# Optimizing a nanobody against acyl carrier protein, one variant at a time

The target is acyl carrier protein from *Streptomyces arenae*.

Target sequence: MSLDALKTILVDSFQIPADQITAEAVPADIGLDSLAFVELSLILEKDLDIKISDDELTDAPTLRDIAALMNERSTMA

Starting nanobody, numbered sequentially along the chain: QVQLQESGGGLVQPGGSLRLSCAASGSISRINFSGWYRQAPGKQREQVATIIGPSLTNYADSVKGRFTISRDNAKNTVYLQMNSLKPEDTAVYYCNAYFQLGSGRGGESWGQGTQVTVSS

Every structure and binding effect described here was inferred by computation; none was measured in an experiment.

## F33M

Carrying F33M, the binder was predicted to be impaired in binding relative to the baseline, which here was the starting design. F33 sits in CDR1, where its ring lay against the target's M1, D4 and A5. M33 still reached D4 and A5 but no longer touched M1. Methionine is also nonpolar, so the likely problem was the loss of the broad aromatic ring that had covered all three residues. F33 stayed.

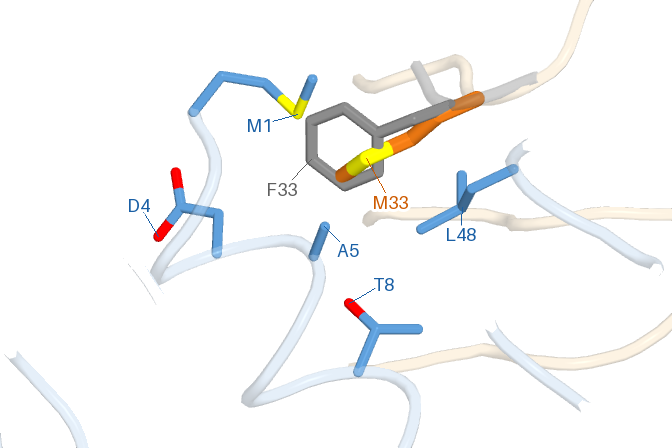
Close-up of F33M, with the old side chain in gray, the new one in orange and the target's M1, D4, A5, T8 and L48 in blue. Throughout, dashed lines are the polar contacts of just the one model drawn; a bond that most other predictions lack is treated as absent in the text.

## I52V

Here I52V raised predicted binding by a large margin. Position 52 is in CDR2, and I52 had been in contact with the target's A5, T8, I9, D47 and L48. V52 kept all of these except D47. The contact list alone doesn't explain a gain, since it got shorter. One plausible inference is that the smaller side chain fitted a tight spot better while staying nonpolar. V52 was carried forward into the new baseline.

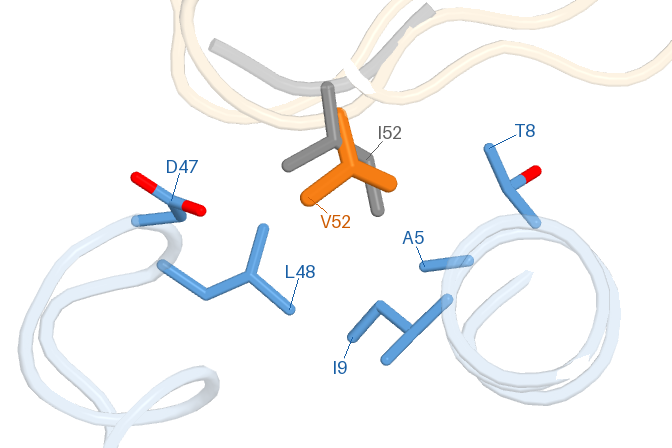
Close-up of I52V with the target's A5, T8, I9, D47 and L48.

## V52L/T57I

Substitutions: V52L and T57I, both in CDR2. Predicted binding: far weaker than the baseline. L52 held on to the target's A5, T8, I9 and L48 and added D47. I57 kept the hydrogen bond that T57 had made from its backbone to the target's D12, and the neighboring L56 picked up a contact with I9. On paper nothing was lost, so the contacts don't account for the drop. Leucine's extra bulk at position 52 may have been a poor fit, but the two changes came together and neither can be blamed separately. The baseline kept V52 and T57.

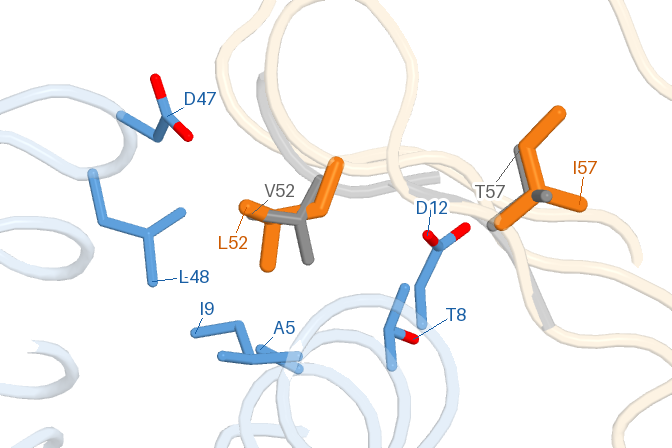
Close-up of V52L/T57I with the target's A5, T8, I9, D12, D47 and L48.

## N32Y/V52Y

The N32Y/V52Y variant was expected to show much weaker binding than the baseline. N32, in CDR1, had touched the target's L48 and made side-chain hydrogen bonds to the L48 backbone and to D49. V52 had its nonpolar contacts with A5, T8, I9 and L48. With tyrosine at both positions, the model could not place either side chain reliably, so there are no new contacts worth reading. Two large aromatic side chains may simply have been too much bulk for this area, though the pair doesn't tell us which one mattered more. Both were dropped.

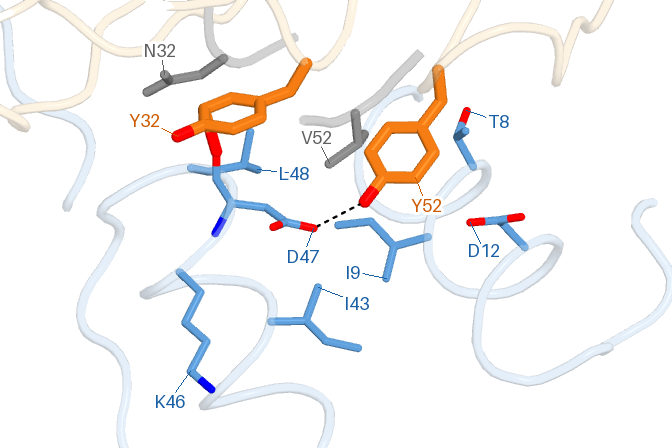
Close-up of N32Y/V52Y with the target's T8, I9, D12, I43, K46, D47 and L48.

## N32T/L56V

Under N32T/L56V, the predicted affinity of this binder moved sharply downward. T32 still touched the target's L48 but made neither of N32's hydrogen bonds. In CDR2, L56 had met only D12, while V56 met T8, I9 and D12, which looks like a gain. Next to it, however, T57 lost its backbone hydrogen bond to D12, and that may have been part of the cost. Elsewhere, Y98 gained M76. With two substitutions made at once, the blame can't be divided, and the baseline kept N32 and L56.

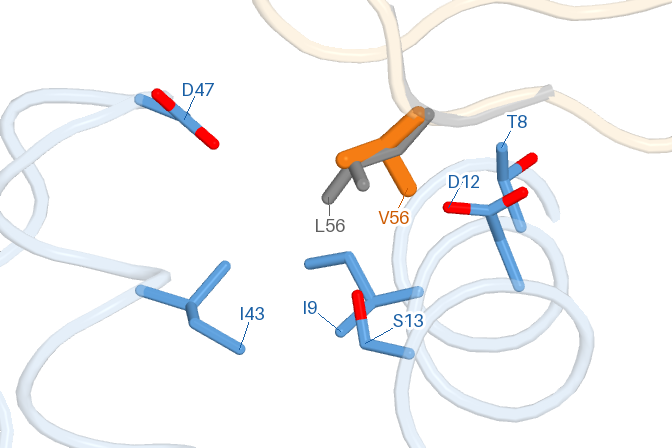
Close-up of L56V with the target's T8, I9, D12, S13, I43 and D47.

## Y98F/G106H

Carrying Y98F/G106H, the binder was predicted to be improved in binding relative to the baseline. Both positions are in CDR3. Y98 had touched only the target's M1; F98 reached M1, I50, S74 and M76. G106 had been little more than near S74 and M76. H106 made side-chain hydrogen bonds to the backbones of L48 and D49, touched D49 and S74, and paired backbone to backbone with T75 and A77.

There were knock-on changes too: N32's hydrogen bond moved from the L48 backbone to the D47 backbone, L56 gained I9, and Q100 formed a hydrogen bond with D49. A plausible reading is that a less polar ring suited the mostly nonpolar surroundings of position 98, while histidine supplied a polar side chain where glycine had none. The share owed to each is unknown. Both joined the baseline.

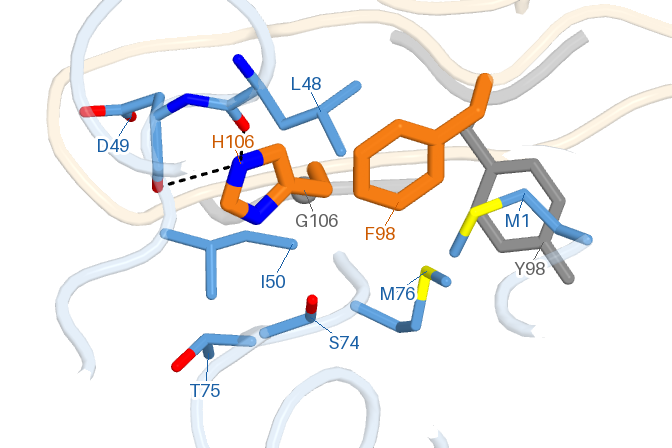
Close-up of Y98F/G106H with the target's M1, L48, D49, I50, S74, T75 and M76.

## R105K

Here R105K kept predicted binding about steady. R105, in CDR3, had only grazed the target's T75. K105 settled against M76 and A77, but Q100 lost its hydrogen bond to D49. Those changes may have roughly cancelled out. Positive charge was kept either way, so this variant says little about whether charge is useful here. The baseline kept R105.

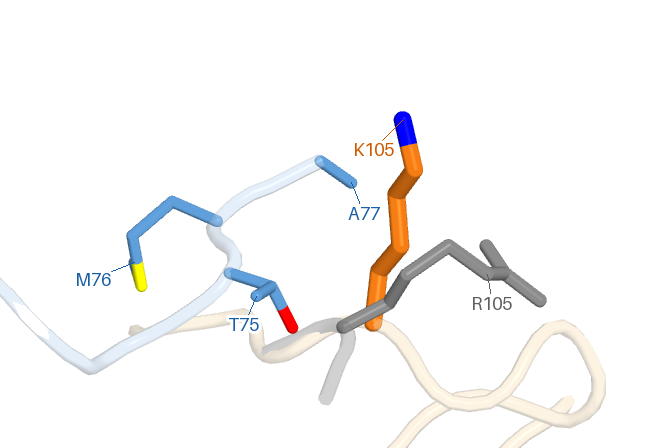
Close-up of R105K with the target's T75, M76 and A77.

## V52I/N58G

Substitutions: V52I and N58G, both in CDR2. Predicted binding: far weaker than the baseline. I52 regained the target's D47 on top of A5, T8, I9 and L48, just as in the starting design. N58 had covered T8 and V11; G58 lost V11 and was left only close to T8. L56 also lost I9, and H106 lost its hydrogen bond to the L48 backbone, while L101 gained A77. Glycine has no side chain to cover the surface, which may have hurt, but restoring isoleucine also undid an earlier predicted gain. The effects can't be separated, and V52 and N58 stayed.

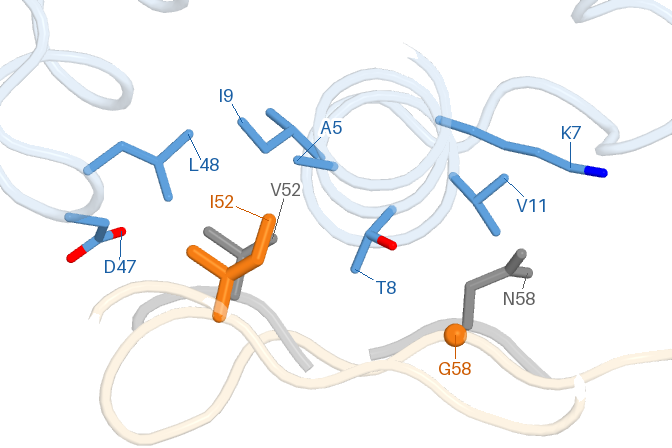
Close-up of V52I/N58G with the target's A5, K7, T8, I9, V11, D47 and L48.

## N32L/R105L

The N32L/R105L variant was expected to show stronger binding than the baseline. L32 kept the contact with the target's L48 but gave up N32's hydrogen bond to the D47 backbone. L105 rested on T75 and A77, where R105 had barely met T75. The price included R30's hydrogen bond to the K46 backbone, Q100's direct packing against D49 and H106's hydrogen bond to the L48 backbone. Nonpolar leucine suits nonpolar neighbors such as L48 and A77, which may have outweighed the lost polar contacts. The two substitutions weren't tested apart, and both were carried forward.

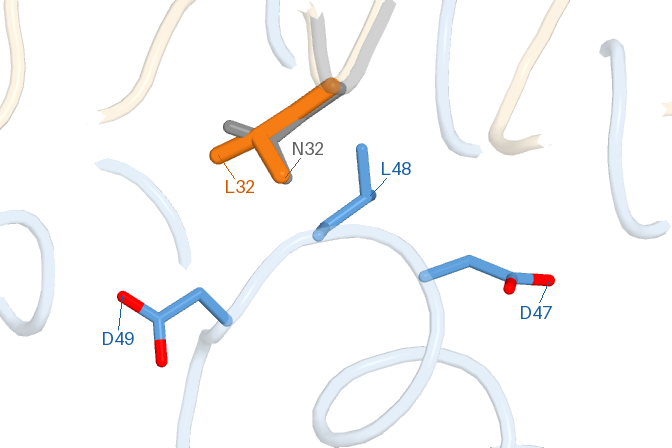
Close-up of N32L with the target's D47, L48 and D49.

## R30G

Under R30G, the predicted affinity of this binder barely moved. By this stage R30, in CDR1, was only skirting the target's K46, and G30 had no lasting contact with the target at all. Arginine and lysine are both positively charged, so there was probably little attraction there to lose. R30 remained in the baseline.

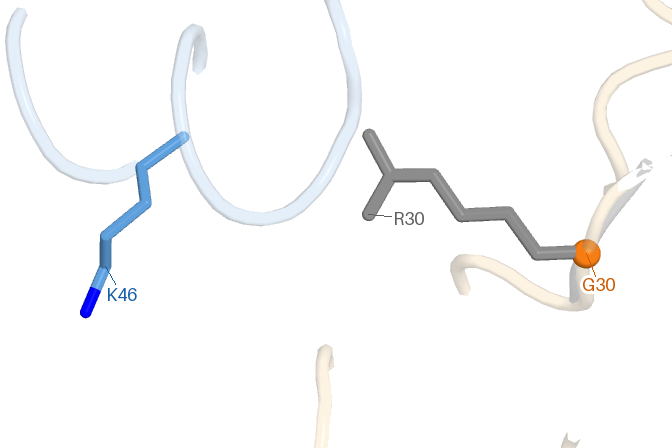
Close-up of R30G with the target's K46.

## F98L

Carrying F98L, the binder was predicted to be about unchanged in binding relative to the baseline. F98 had touched the target's M1, I50 and S74; L98 touched M1 and M76. Around it, R30 regained a hydrogen bond to the K46 backbone, Q100 regained contact with D49, and G104 made a backbone hydrogen bond to D49, while H106 lost its hydrogen bond to the T75 backbone. Both side chains are nonpolar, which may be what this position mainly needs. F98 stayed.

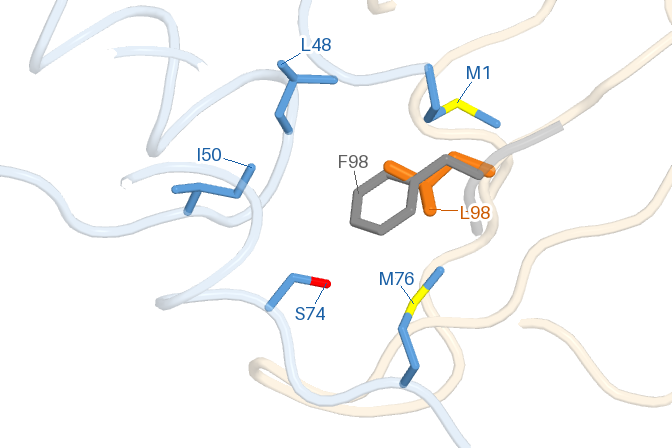
Close-up of F98L with the target's M1, L48, I50, S74 and M76.

## Q100F

Here Q100F lowered predicted binding. Q100, in CDR3, had a hydrogen bond to the target's D49. F100 still touched D49 but could not make that bond with its side chain, and F98 lost I50. A nonpolar ring is a weak partner for a charged aspartate, which may explain the result. It isn't the whole story, though: the R105K variant lost the same hydrogen bond at no clear predicted cost. Q100 was kept.

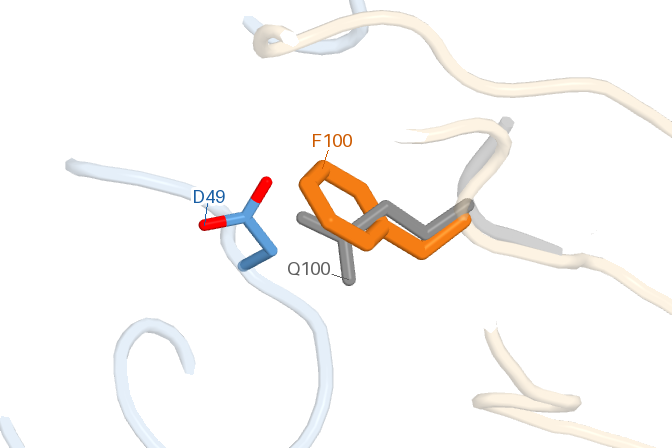
Close-up of Q100F with the target's D49.

## L56Y/L105P

Substitutions: L56Y in CDR2 and L105P in CDR3. Predicted binding: weaker than the baseline. L56 had touched the target's I9 and D12; Y56 kept D12, lost I9 and added S13 and I43. P105 kept A77 but lost T75. T57 gained a side-chain hydrogen bond to D12, and H106 now touched D49 and S74. Losing nonpolar leucine at both sites may have outweighed those gains, but the pair leaves the individual effects open. Both leucines stayed.

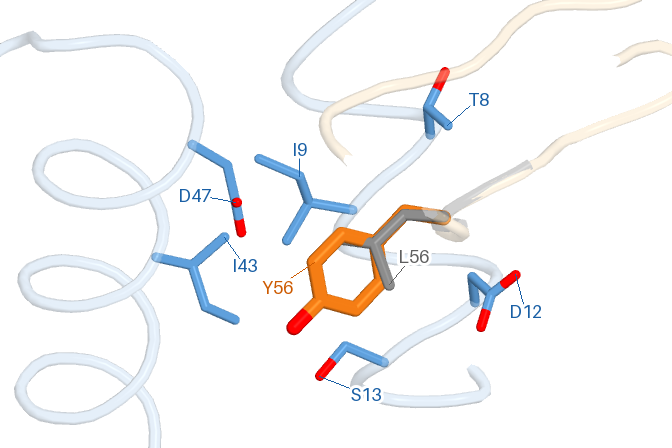
Close-up of L56Y with the target's T8, I9, D12, S13, I43 and D47.

## F33K/F98R

The F33K/F98R variant was expected to show much weaker binding than the baseline. F33 had covered the target's M1, D4 and A5, and F98 had covered M1, I50 and S74. Neither K33 nor R98 could be placed reliably, so no replacement contacts can be described. Putting charged side chains where two aromatic rings had met largely nonpolar neighbors is a likely reason, although the separate effects are unknown. Both phenylalanines stayed.

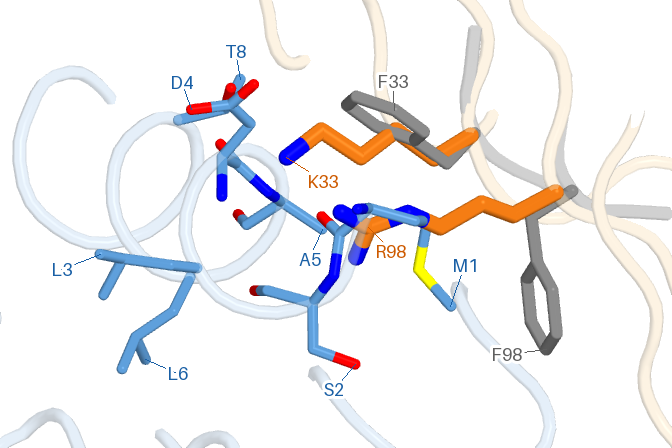
Close-up of F33K/F98R, with the variant laid onto the earlier design's pose and the target's M1, S2, L3, D4, A5, L6 and T8 drawn.

## I51Y

Under I51Y, the predicted affinity of this binder moved sharply downward. I51, in CDR2, had only come near the target's T8, and Y51 had no steady contact. The changes showed up next door: V52 lost A5 and I9 while gaining D47, and N58 lost V11. H106 gained a contact with D49 and a side-chain hydrogen bond to T75. Tyrosine's size probably disturbed the neighboring CDR2 contacts. I51 stayed.

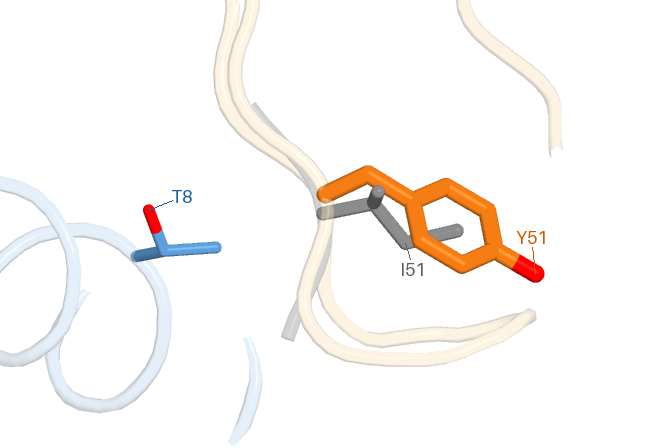
Close-up of I51Y with the target's T8.

## G53D/L56A

Carrying G53D/L56A, the binder was predicted to be impaired in binding relative to the baseline. G53, in CDR2, had been close to the target's D47 without much contact, and D53 was no different. A56 kept D12 but lost I9. R30 regained its hydrogen bond to the K46 backbone, and H106 touched D49 and S74. Bringing a negative charge near D47 and shrinking a nonpolar side chain are both plausible costs, but they can't be separated here. Neither was adopted.

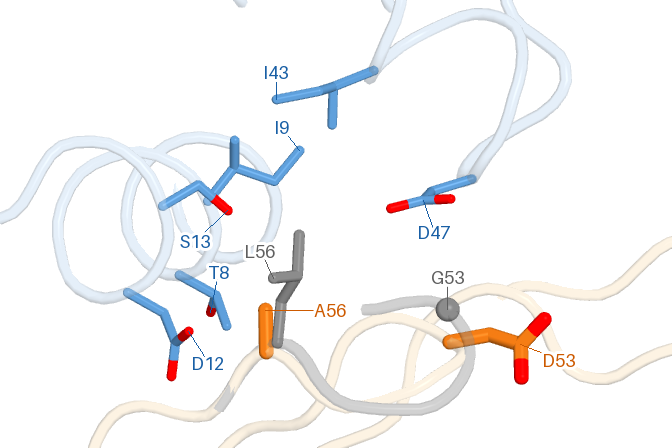
Close-up of G53D/L56A with the target's T8, I9, D12, S13, I43 and D47.

## The final design

The best design overall was the baseline left standing after N32L/R105L. It carries N32L, I52V, Y98F, R105L and G106H, and its predicted binding is far stronger than the starting design's.

Final nanobody: QVQLQESGGGLVQPGGSLRLSCAASGSISRILFSGWYRQAPGKQREQVATIVGPSLTNYADSVKGRFTISRDNAKNTVYLQMNSLKPEDTAVYYCNAFFQLGSGLHGESWGQGTQVTVSS

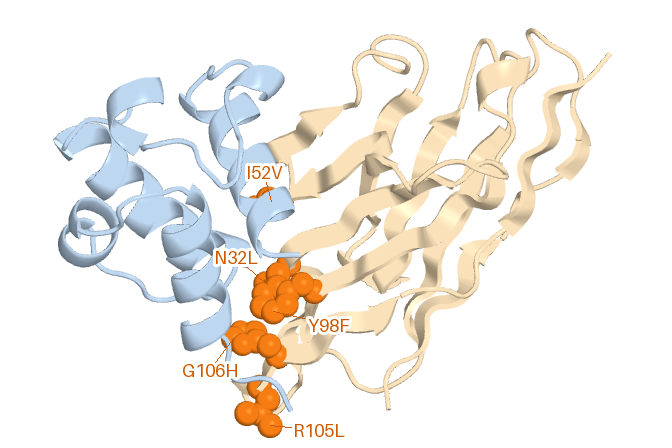
The whole final complex, with the target in pale blue, the binder in pale orange and the side chains that differ from the start as orange spheres.

## What this target wants from a binder

The predictions favor a mostly nonpolar surface with a few well-placed polar contacts. In CDR1, keep phenylalanine at 33 to cover the target's M1, D4 and A5; methionine was predicted to be worse, and lysine failed as part of a pair. Leucine at 32 suits L48, though it was only tested alongside L105. Position 30 looks fairly free.

CDR2 is the least forgiving stretch. Position 52 favors valine, small and nonpolar, against A5, T8, I9 and L48. The clearest evidence is the direct swap from isoleucine; the bulkier alternatives tested later all came with a second substitution. Avoid tyrosine at 51. Leucine at 56 is the safest choice against I9 and D12, since valine, tyrosine and alanine all appeared in weaker variants, but always in company. N58 covers T8 and V11, and glycine there is a doubtful choice for the same reason.

In CDR3, position 98 wants a nonpolar side chain near M1, with phenylalanine and leucine predicted to be about equal. Keep the polar glutamine at 100, facing D49. Leucine at 105 and histidine at 106 both arrived in improved pairs, so their individual value is likely but unproven. Above all, avoid putting charge in place of the aromatic side chains at 33 and 98, and don't assume that more contacts mean better binding: at position 52, the predictions repeatedly said otherwise.